Student: The target is a bacterial cupin type-2 domain-containing protein: MSETIQAAGYLARQADTPEVREAWGTLFWMVGEKEMPGAEQTLGVVEIKPGQRNPLHSHPNCEELLFVLSGTCEHLLGDETFQMGPGSVIRIPRGVKHWARCTSDEPLRAVIAFSAPDRRAINHEGEGSA

The starting antibody Fv, numbered sequentially along each chain, is: VH: QVQLQESGPGLVKPSETLSLTCTVSGFSASTRSVHWVRQAPGKGLEWLGVINAGGEKYYNTPFTSRLTISVDTSKNQFSLKLSSVTAADTAVYYCARRHIMYFDHWGQGTLVTVSS VL: EIVLTQSPDFQSVTPKEKVTITCRASQSVYKNLHWYQQKPDQSPKLLIKHASTLESGIPSRFSGSGSGTDFTLTINSLEAEDAATYYCQQAISNIITFGQGTKLEIK

Backbone model:
Amino acid sequence: MSETIQAAGYLARQADTPEVREAWGTLFWMVGEKEMPGAEQTLGVVEIKPGQRNPLHSHPNCEELLFVLSGTCEHLLGDETFQMGPGSVIRIPRGVKHWARCTSDEPLRAVIAFSAPDRRAINHEGEGSA
Amino acid sequence: QVQLQESGPGLVKPSETLSLTCTVSGFSASTRSVHWVRQAPGKGLEWLGVINAGGEKYYNTPFTSRLTISVDTSKNQFSLKLSSVTAADTAVYYCARRHIMYFDHWGQGTLVTVSS
Amino acid sequence: EIVLTQSPDFQSVTPKEKVTITCRASQSVYKNLHWYQQKPDQSPKLLIKHASTLESGIPSRFSGSGSGTDFTLTINSLEAEDAATYYCQQAISNIITFGQGTKLEIK
């Protein structure tokens, strides 16, 4: 009879989203080509543990926006860092290397949005010369 | 405002180490970085490398074995060392500040001549 | 490594002439292509950022276009002071590269 209304391909809730667990935090992929066939963008939530950061990476096929919901971070973009708190957003152009490091005692929580439904990532961790 | 100034010896003997310093003002070396670029006489610009604000180092491929770039954030100074130099390393050496993707400020450059 | 190839290497030009310089990337750099002017015995100076955005203080006779692999710098009415060497640059990869340069000389 009644089925849980997920609005097939249109509505998602973080609480119902599978966790992608990493040593540094957790990702929740809520919108994208796999999650919502026919989507034209990717959207998720990232949680980064206090003092931790995600790996240095870039997105060859899309621009990213990162909007801080709670906590604070130091955000590397190219070779510059920026301090971010709740309500701030950073635009990460296609191909630019970046990471975010949680600087608050509580976890960083942020919305991450991408201009493509099939977001790709290139891991650059460990590619430095020294 | 923003200033970058290269300094170091103008003459270096072959096989020795070239050492340069870039002193910056108008921004903090702890949050922004500079890149090293050189230009041999009559030639084009050649990117050498960078140490980014996160402490990660990137060197142009031909220089990976000879180049060391470092930063002293308390002095707002960046350093470049190039070992085992030859006459081919004679150039004007620049430091340049990158804003995301492009260089918005350049030092005046310092000529280094490699000669016996 | 992303190779940037400029054309021409050298051009003798007349004042008020329209001048076109090209830069071709060995793989897509999207809009991450920037142009610099370097006069003799001077440091490079940023002219155009993100392929087509004119830097503040640069005369409107300069313009840029392109995306992906093919880019153009245009000087619509050349001034004598525009005699210089012009470079394109990308920073999409770990290794930043410049084009080999295009020298403009007044004749």
């Amino acid at each position: 009879m009644s089925e849980t209304i997920q609005a097939a391909g249109y509505l998602a809730r973080q609480a119902d989203t599978p966790e992608v667990r990493e040593a540094w935090g957790t990702l929740f992929w809520m919108v994208g080509e796999k999650e919502m066939p026919g989507a034209e963008q990717t959207l998720g939530v990232v949680e980064i543990k206090p003092g931790q950061r995600n790996p240095l990476h870039s997105h060859p096929n899309c621009e990213e926006l990162l909007f801080v919901l709670s906590g604070t971070c130091e955000h590397l973009l190219g070779d510059e860092t920026f301090q971010m708190g709740p309500g701030s957003v950073i635009r990460i152009p296609r191909g630019v290397k970046h990471w975010a490091r949680c600087t608050s005692d509580e976890p960083l929580r942020a919305v991450i949005a991408f201009s493509a439904p099939d977001r790709r990532a290139i891991n650059h961790e460990g590619e430095g010369s020294a | 405002q923003v200033q970058l100034q290269e300094s170091g010896p103008g003459l270096v003997k072959p096989s020795e180490t070239l050492s340069l310093t870039c002193t910056v003002s108008g921004f903090s070396a702890s949050t922004r970085s500079v890149h090293w670029v050189r230009q041999a006489p009559g030639k084009g610009l050649e990117w050498l490398g960078v140490i980014n604000a996160g402490g990660e180092k990137y060197y142009n491929t031909p220089f990976t074995s000879r180049l060391t770039i470092s930063v002293d954030t308390s002095k707002n100074q960046f350093s470049l060392k190039l070992s085992s130099v030859t006459a081919a390393d004679t150039a004007v050496y620049y430091c340049a500040r990158r804003h995301i993707m492009y260089f918005d400020h350049w030092g005046q450059g310092t000529l280094v001549t490699v000669s016996s | 490594e992303i190779v940037l190839t400029q054309s021409p290497d050298f051009q003798s030009v007349t004042p008020k002439e329209k001048v076109t310089i090209t830069c071709r990337a060995s793989q897509s750099v999207y809009k991450n292509l920037h142009w610099y002017q370097q006069k003799p015995d001077q440091s490079p100076k940023l002219l155009i950022k993100h392929a087509s955005t004119l830097e503040s203080g640069i005369p409107s006779r300069f313009s840029g276009s392109g995306s992906g692999t093919d880019f153009t710098l245009t000087i619509n009415s050349l001034e004598a002071e525009d005699a210089a060497t012009y470079y394109c640059q990308q920073a999409i990869s770990n290794i930043i590269t410049f084009g080999q340069g295009t020298k403009l000389e007044i004749k």

Tutor: All structures and outcomes here are computed predictions, with no experiment to confirm them.

Student: The first trial puts arginine in place of heavy-chain Ala53, which rests against target Glu80 and shares a backbone hydrogen bond with target Asp79. How is the thermodynamic favourability of binding affected?

Tutor: It is predicted to go down, so the start remains the working design. The variant cannot be placed reliably, but a long side chain may crowd this close approach of backbones.

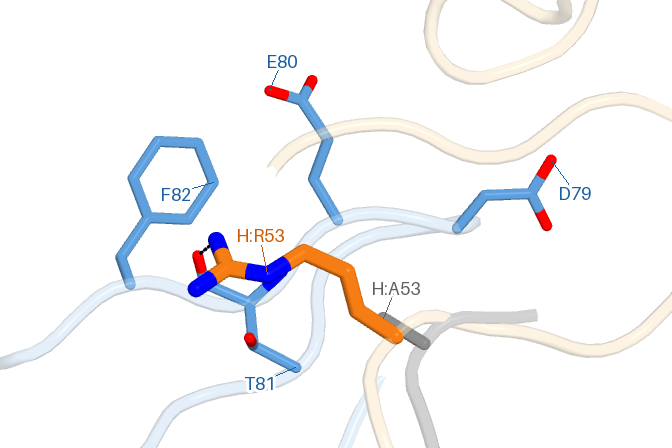
Arginine in place of heavy-chain Ala53, with the old side chain gray, the new one orange, and target Asp79, Glu80, Thr81 and Phe82 blue. The close-ups each come from a single predicted structure, whose polar contacts are dashed; the text goes by what most predictions agree on, which may be fewer bonds.

Student: Heavy-chain Ile100 touches target Leu77 and Val96 and has a backbone hydrogen bond to target Glu80. Is histidine in its place tolerated without loss of affinity?

Tutor: No, much of the predicted affinity is lost. No dependable structure emerges, though a flat, polar ring probably fits these hydrophobic neighbours poorly.

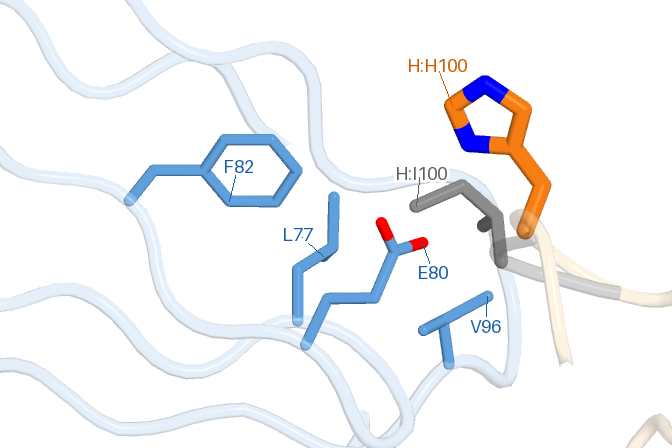
Histidine in place of heavy-chain Ile100, overlaid on the working design's pose near target Leu77, Glu80, Phe82 and Val96.

Student: Next come tryptophan in place of heavy-chain Met101, which touches target Val96, and tyrosine in place of light-chain Ile92, which touches target Gly95. What do they do to binding?

Tutor: They weaken predicted binding, and the new contacts are uncertain. Aromatic bulk may be hard to accommodate against this target loop, but either substitution could be responsible.

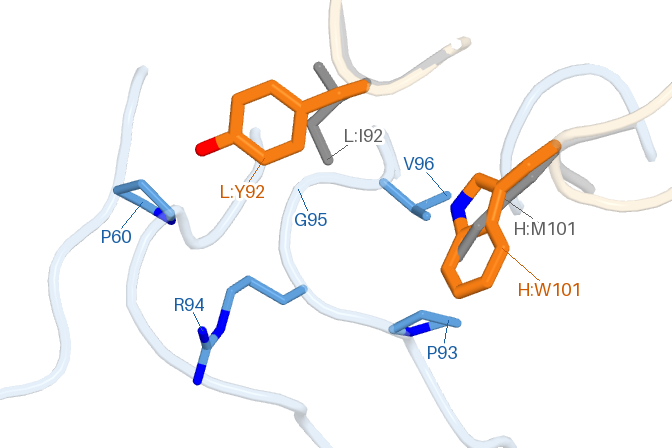
Tryptophan in place of heavy-chain Met101 and tyrosine in place of light-chain Ile92, overlaid on the working design's pose near target Arg94, Gly95 and Val96.

Student: How does alanine in place of heavy-chain Ile100, the neighbour of target Leu77 and Val96, affect the favourability of binding?

Tutor: It drops sharply in the prediction. The geometry is unresolved, but a methyl group is probably too short to cover that hydrophobic patch.

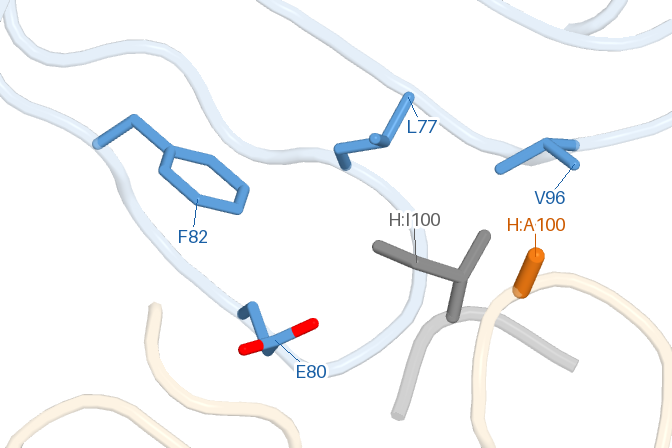
Alanine in place of heavy-chain Ile100, with target Leu77, Glu80, Phe82 and Val96.

Student: Heavy-chain Lys57 lies against target Ala130 and shares a backbone hydrogen bond with target Ser129. Is threonine tolerated in its place?

Tutor: No, predicted affinity falls. The contacts leave this unexplained, since threonine could make the same backbone bond and the variant has no trustworthy structure.

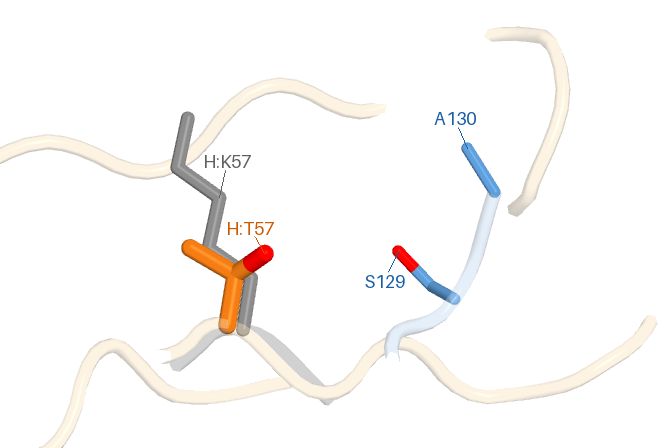
Threonine in place of heavy-chain Lys57, with target Ser129 and Ala130.

Student: What happens to binding with aspartate in place of heavy-chain Tyr58, which leans on target Gly128?

Tutor: Predicted binding strengthens, and this becomes the working design. The aspartate forms a salt bridge with target Lys97, which seems to outweigh the like charge of target Glu127 nearby. Heavy-chain Val50, Asn52 and Glu56 gain contact with target Asp79, Leu76 and Leu56, respectively. Light-chain Tyr30 loses its hydrogen bond to the backbone of target Pro60, and light-chain Asn94 its bond to target Lys97.

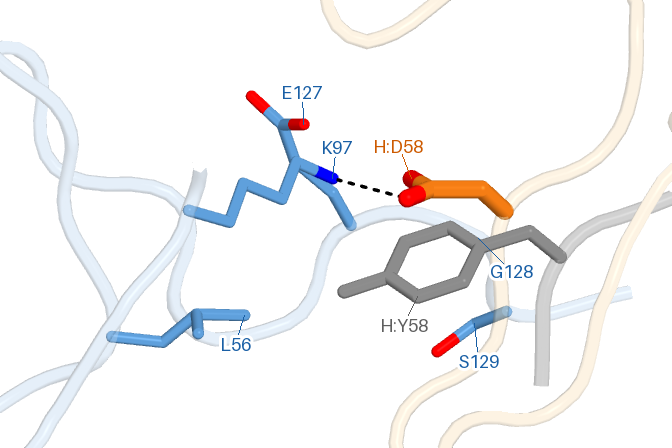
Aspartate in place of heavy-chain Tyr58, with target Lys97, Glu127 and Gly128.

Student: Heavy-chain Ser33 sits against target Asp79. How does histidine in its place affect the favourability of binding?

Tutor: It is computed to fall steeply. The histidine only grazes Asp79, and heavy-chain Val50 and Asn52 lose their contact with that residue. The ring is probably too large to let the target aspartate settle in.

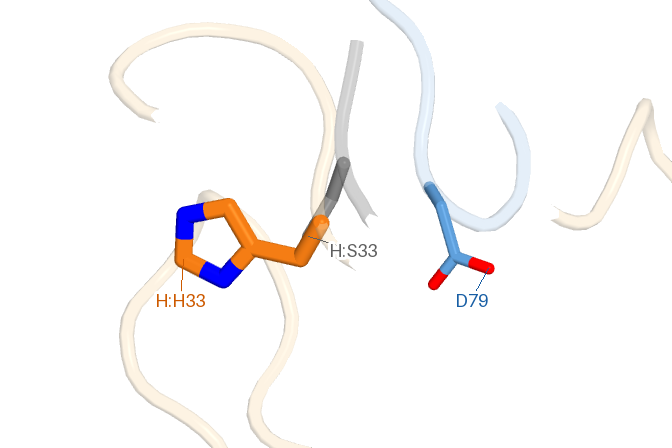
Histidine in place of heavy-chain Ser33, with target Asp79.

Student: Heavy-chain Thr31 shares a backbone hydrogen bond with target Thr81. Heavy-chain Glu56 meets the target through a salt bridge to Arg53, a hydrogen bond to Trp99 and contact with Leu56. Are serine in place of Thr31 and arginine in place of Glu56 tolerated together?

Tutor: No, the predicted loss of affinity is large, and no reliable arrangement emerges. Repulsion between the new arginine and target Arg53 is plausible, though this trial cannot separate the substitutions.

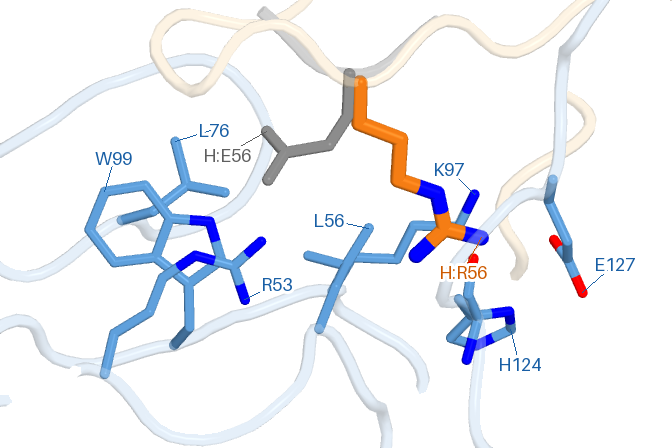
Arginine in place of heavy-chain Glu56, overlaid on the working design's pose near target Arg53, Leu56 and Trp99.

Student: Heavy-chain Arg98 forms a salt bridge with target Asp79, and light-chain Tyr30 touches target Arg94. What do glutamate in place of Arg98 and phenylalanine in place of Tyr30 do to binding?

Tutor: They greatly weaken predicted binding and leave the pose in doubt. Facing Asp79 with another negative charge may be the cause, but the missing tyrosine hydroxyl could also contribute.

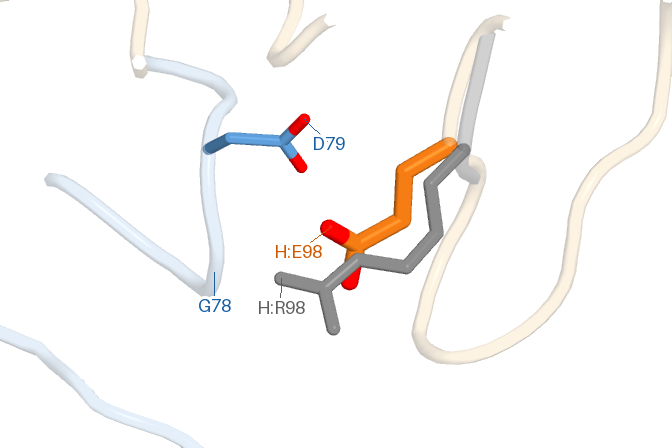
Glutamate in place of heavy-chain Arg98, overlaid on the working design's pose near target Gly78 and Asp79.

Student: Heavy-chain Met101 now touches target Pro93, while light-chain Asn94 touches target Lys97 and hydrogen-bonds to target Glu127. How is favourability affected by leucine in place of Met101 with threonine in place of Asn94?

Tutor: It is predicted to go up, so both enter the working design. Leucine keeps the Pro93 contact, and threonine stays against Lys97 without the bond to Glu127. These contacts do not explain the gain, and neither substitution can be credited alone.

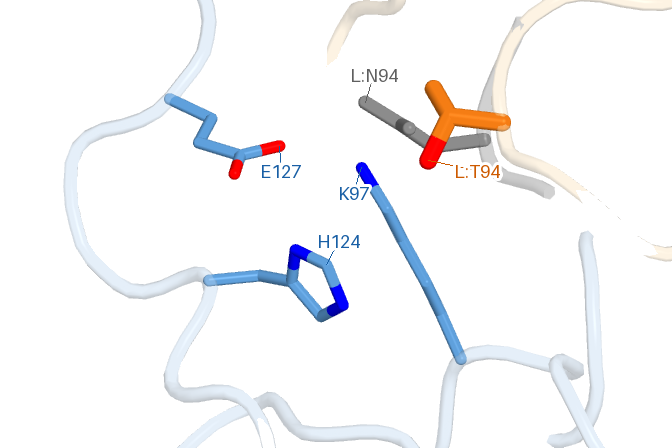
Threonine in place of light-chain Asn94, with target Lys97, His124 and Glu127.

Student: Heavy-chain Ile100 now nestles among target Leu77, Phe82, Pro93 and Val96, keeping its backbone bond to target Glu80. Is leucine in its place tolerated without loss of affinity?

Tutor: No, modelled affinity drops a long way. Leucine retains only Leu77 and Val96. Around target Asp79, heavy-chain Ser33, Val50 and Asn52 lose their packing, although Ser33 gains a backbone bond and heavy-chain Arg98 gains packing. Leucine is as large as isoleucine but branches farther from the backbone, so shape appears to matter as well as hydrophobicity.

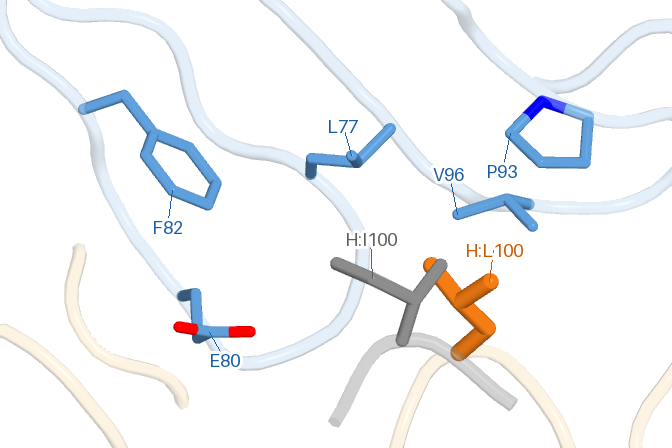
Leucine in place of heavy-chain Ile100, with target Leu77, Phe82, Pro93 and Val96.

Student: What does glycine in place of heavy-chain Ser33, which rests on target Asp79, do to binding?

Tutor: It strengthens predicted binding and joins the working design. Glycine's backbone hydrogen-bonds to that of Asp79. Heavy-chain Arg98 and Ile100 gain packing against target Asp79 and Glu80, respectively, while heavy-chain Val50 and Leu101 part from target Asp79 and Pro93. Removing the side chain probably lets the backbones draw closer.

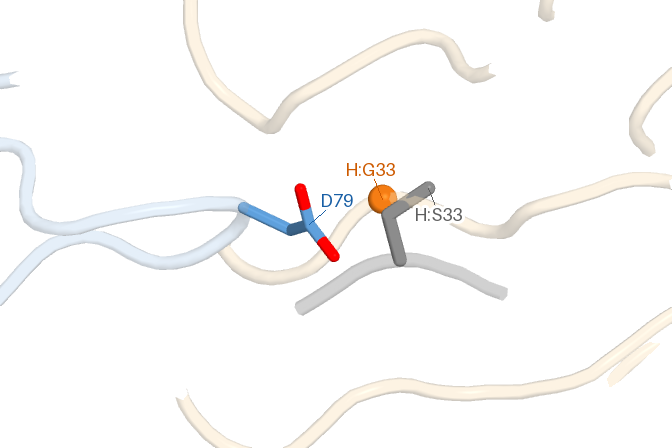
Glycine in place of heavy-chain Ser33, with target Asp79.

Student: Heavy-chain Arg32 lies along target Glu80 and forms a salt bridge with it. How does tyrosine in its place affect the favourability of binding?

Tutor: It is expected to go down greatly. The new contacts are unclear, but a neutral ring cannot supply the charge pairing, which is the likely cost.

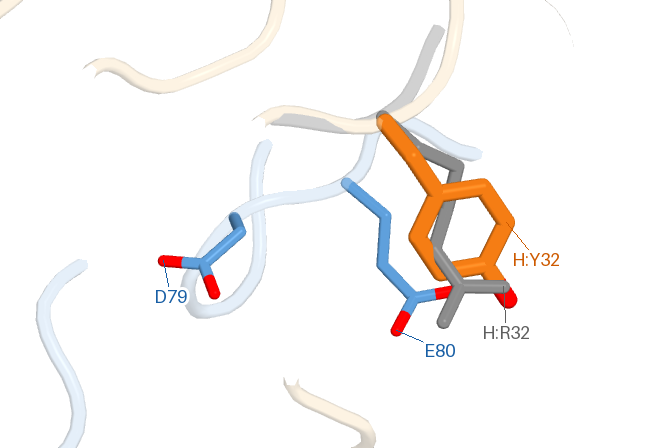
Tyrosine in place of heavy-chain Arg32, overlaid on the working design's pose near target Asp79 and Glu80.

Student: Heavy-chain Gly33 has its backbone bond to target Asp79, and heavy-chain Tyr59 just brushes target Gly128 and Ala130. Are glutamine in place of Gly33 and arginine in place of Tyr59 tolerated?

Tutor: No, predicted affinity is far lower, with no dependable structure. Crowding at position 33 would agree with the histidine result, though the arginine may share the blame.

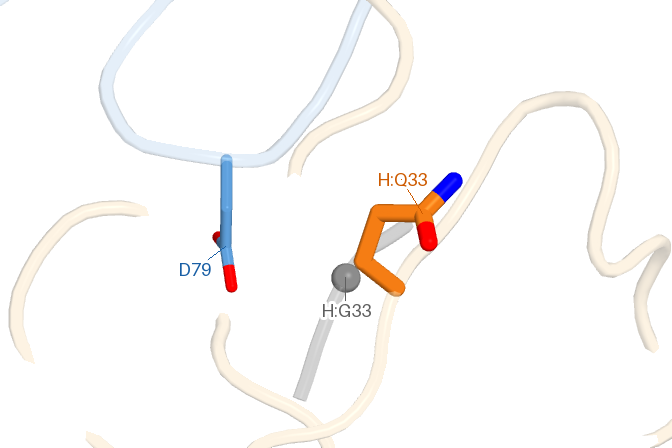
Glutamine in place of heavy-chain Gly33, with target Asp79.

Student: Heavy-chain Thr31 still bonds to the backbone of target Thr81. What does serine in its place do to binding on its own?

Tutor: Nothing notable; predicted binding holds about steady, and the working design keeps threonine. Serine makes the same backbone bond, probably explaining the tolerance. This suggests that arginine in place of heavy-chain Glu56 drove the earlier paired loss, although the background has since changed.

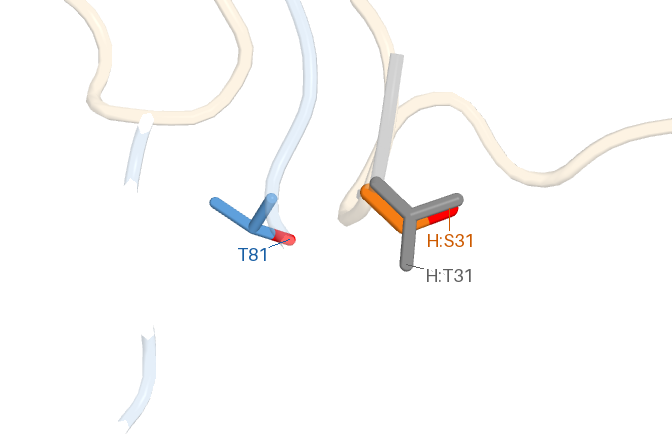
Serine in place of heavy-chain Thr31, with target Thr81.

Student: Which design ranks highest overall?

Tutor: The one carrying heavy-chain Gly33, Asp58 and Leu101 with light-chain Thr94. It is predicted to bind far better than the start, with a confidently modelled interface. Its sequence is: VH: QVQLQESGPGLVKPSETLSLTCTVSGFSASTRGVHWVRQAPGKGLEWLGVINAGGEKDYNTPFTSRLTISVDTSKNQFSLKLSSVTAADTAVYYCARRHILYFDHWGQGTLVTVSS VL: EIVLTQSPDFQSVTPKEKVTITCRASQSVYKNLHWYQQKPDQSPKLLIKHASTLESGIPSRFSGSGSGTDFTLTINSLEAEDAATYYCQQAISTIITFGQGTKLEIK

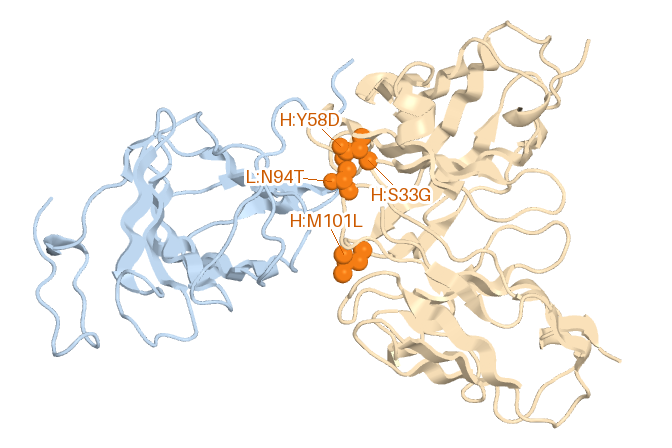
The whole final complex, with the target pale blue, the binder pale orange and side chains that differ from the start as orange spheres.

Student: What does this target want from a binder?

Tutor: The predictions favour a close fit around target Asp79 and Glu80. Heavy-chain Arg98 and Arg32 supply positive charge, and heavy-chain His35 and His99 add hydrogen bonds. Heavy-chain positions 31, 33 and 53 bond backbone to backbone with the target: threonine or serine serves at 31, while glycine at 33 and alanine at 53 beat the larger residues tried.

The target's hydrophobic patch of Leu77, Phe82, Pro93 and Val96 favours isoleucine at heavy-chain position 100. Target Arg53 and Lys97 favour acidic partners at heavy-chain positions 56 and 58. Heavy-chain Leu101 and light-chain Thr94 are supported only as a pair.

The predictions argue against adding bulk beside target Asp79, removing or reversing the paired charges, and reshaping heavy-chain Ile100, even with something as similar as leucine.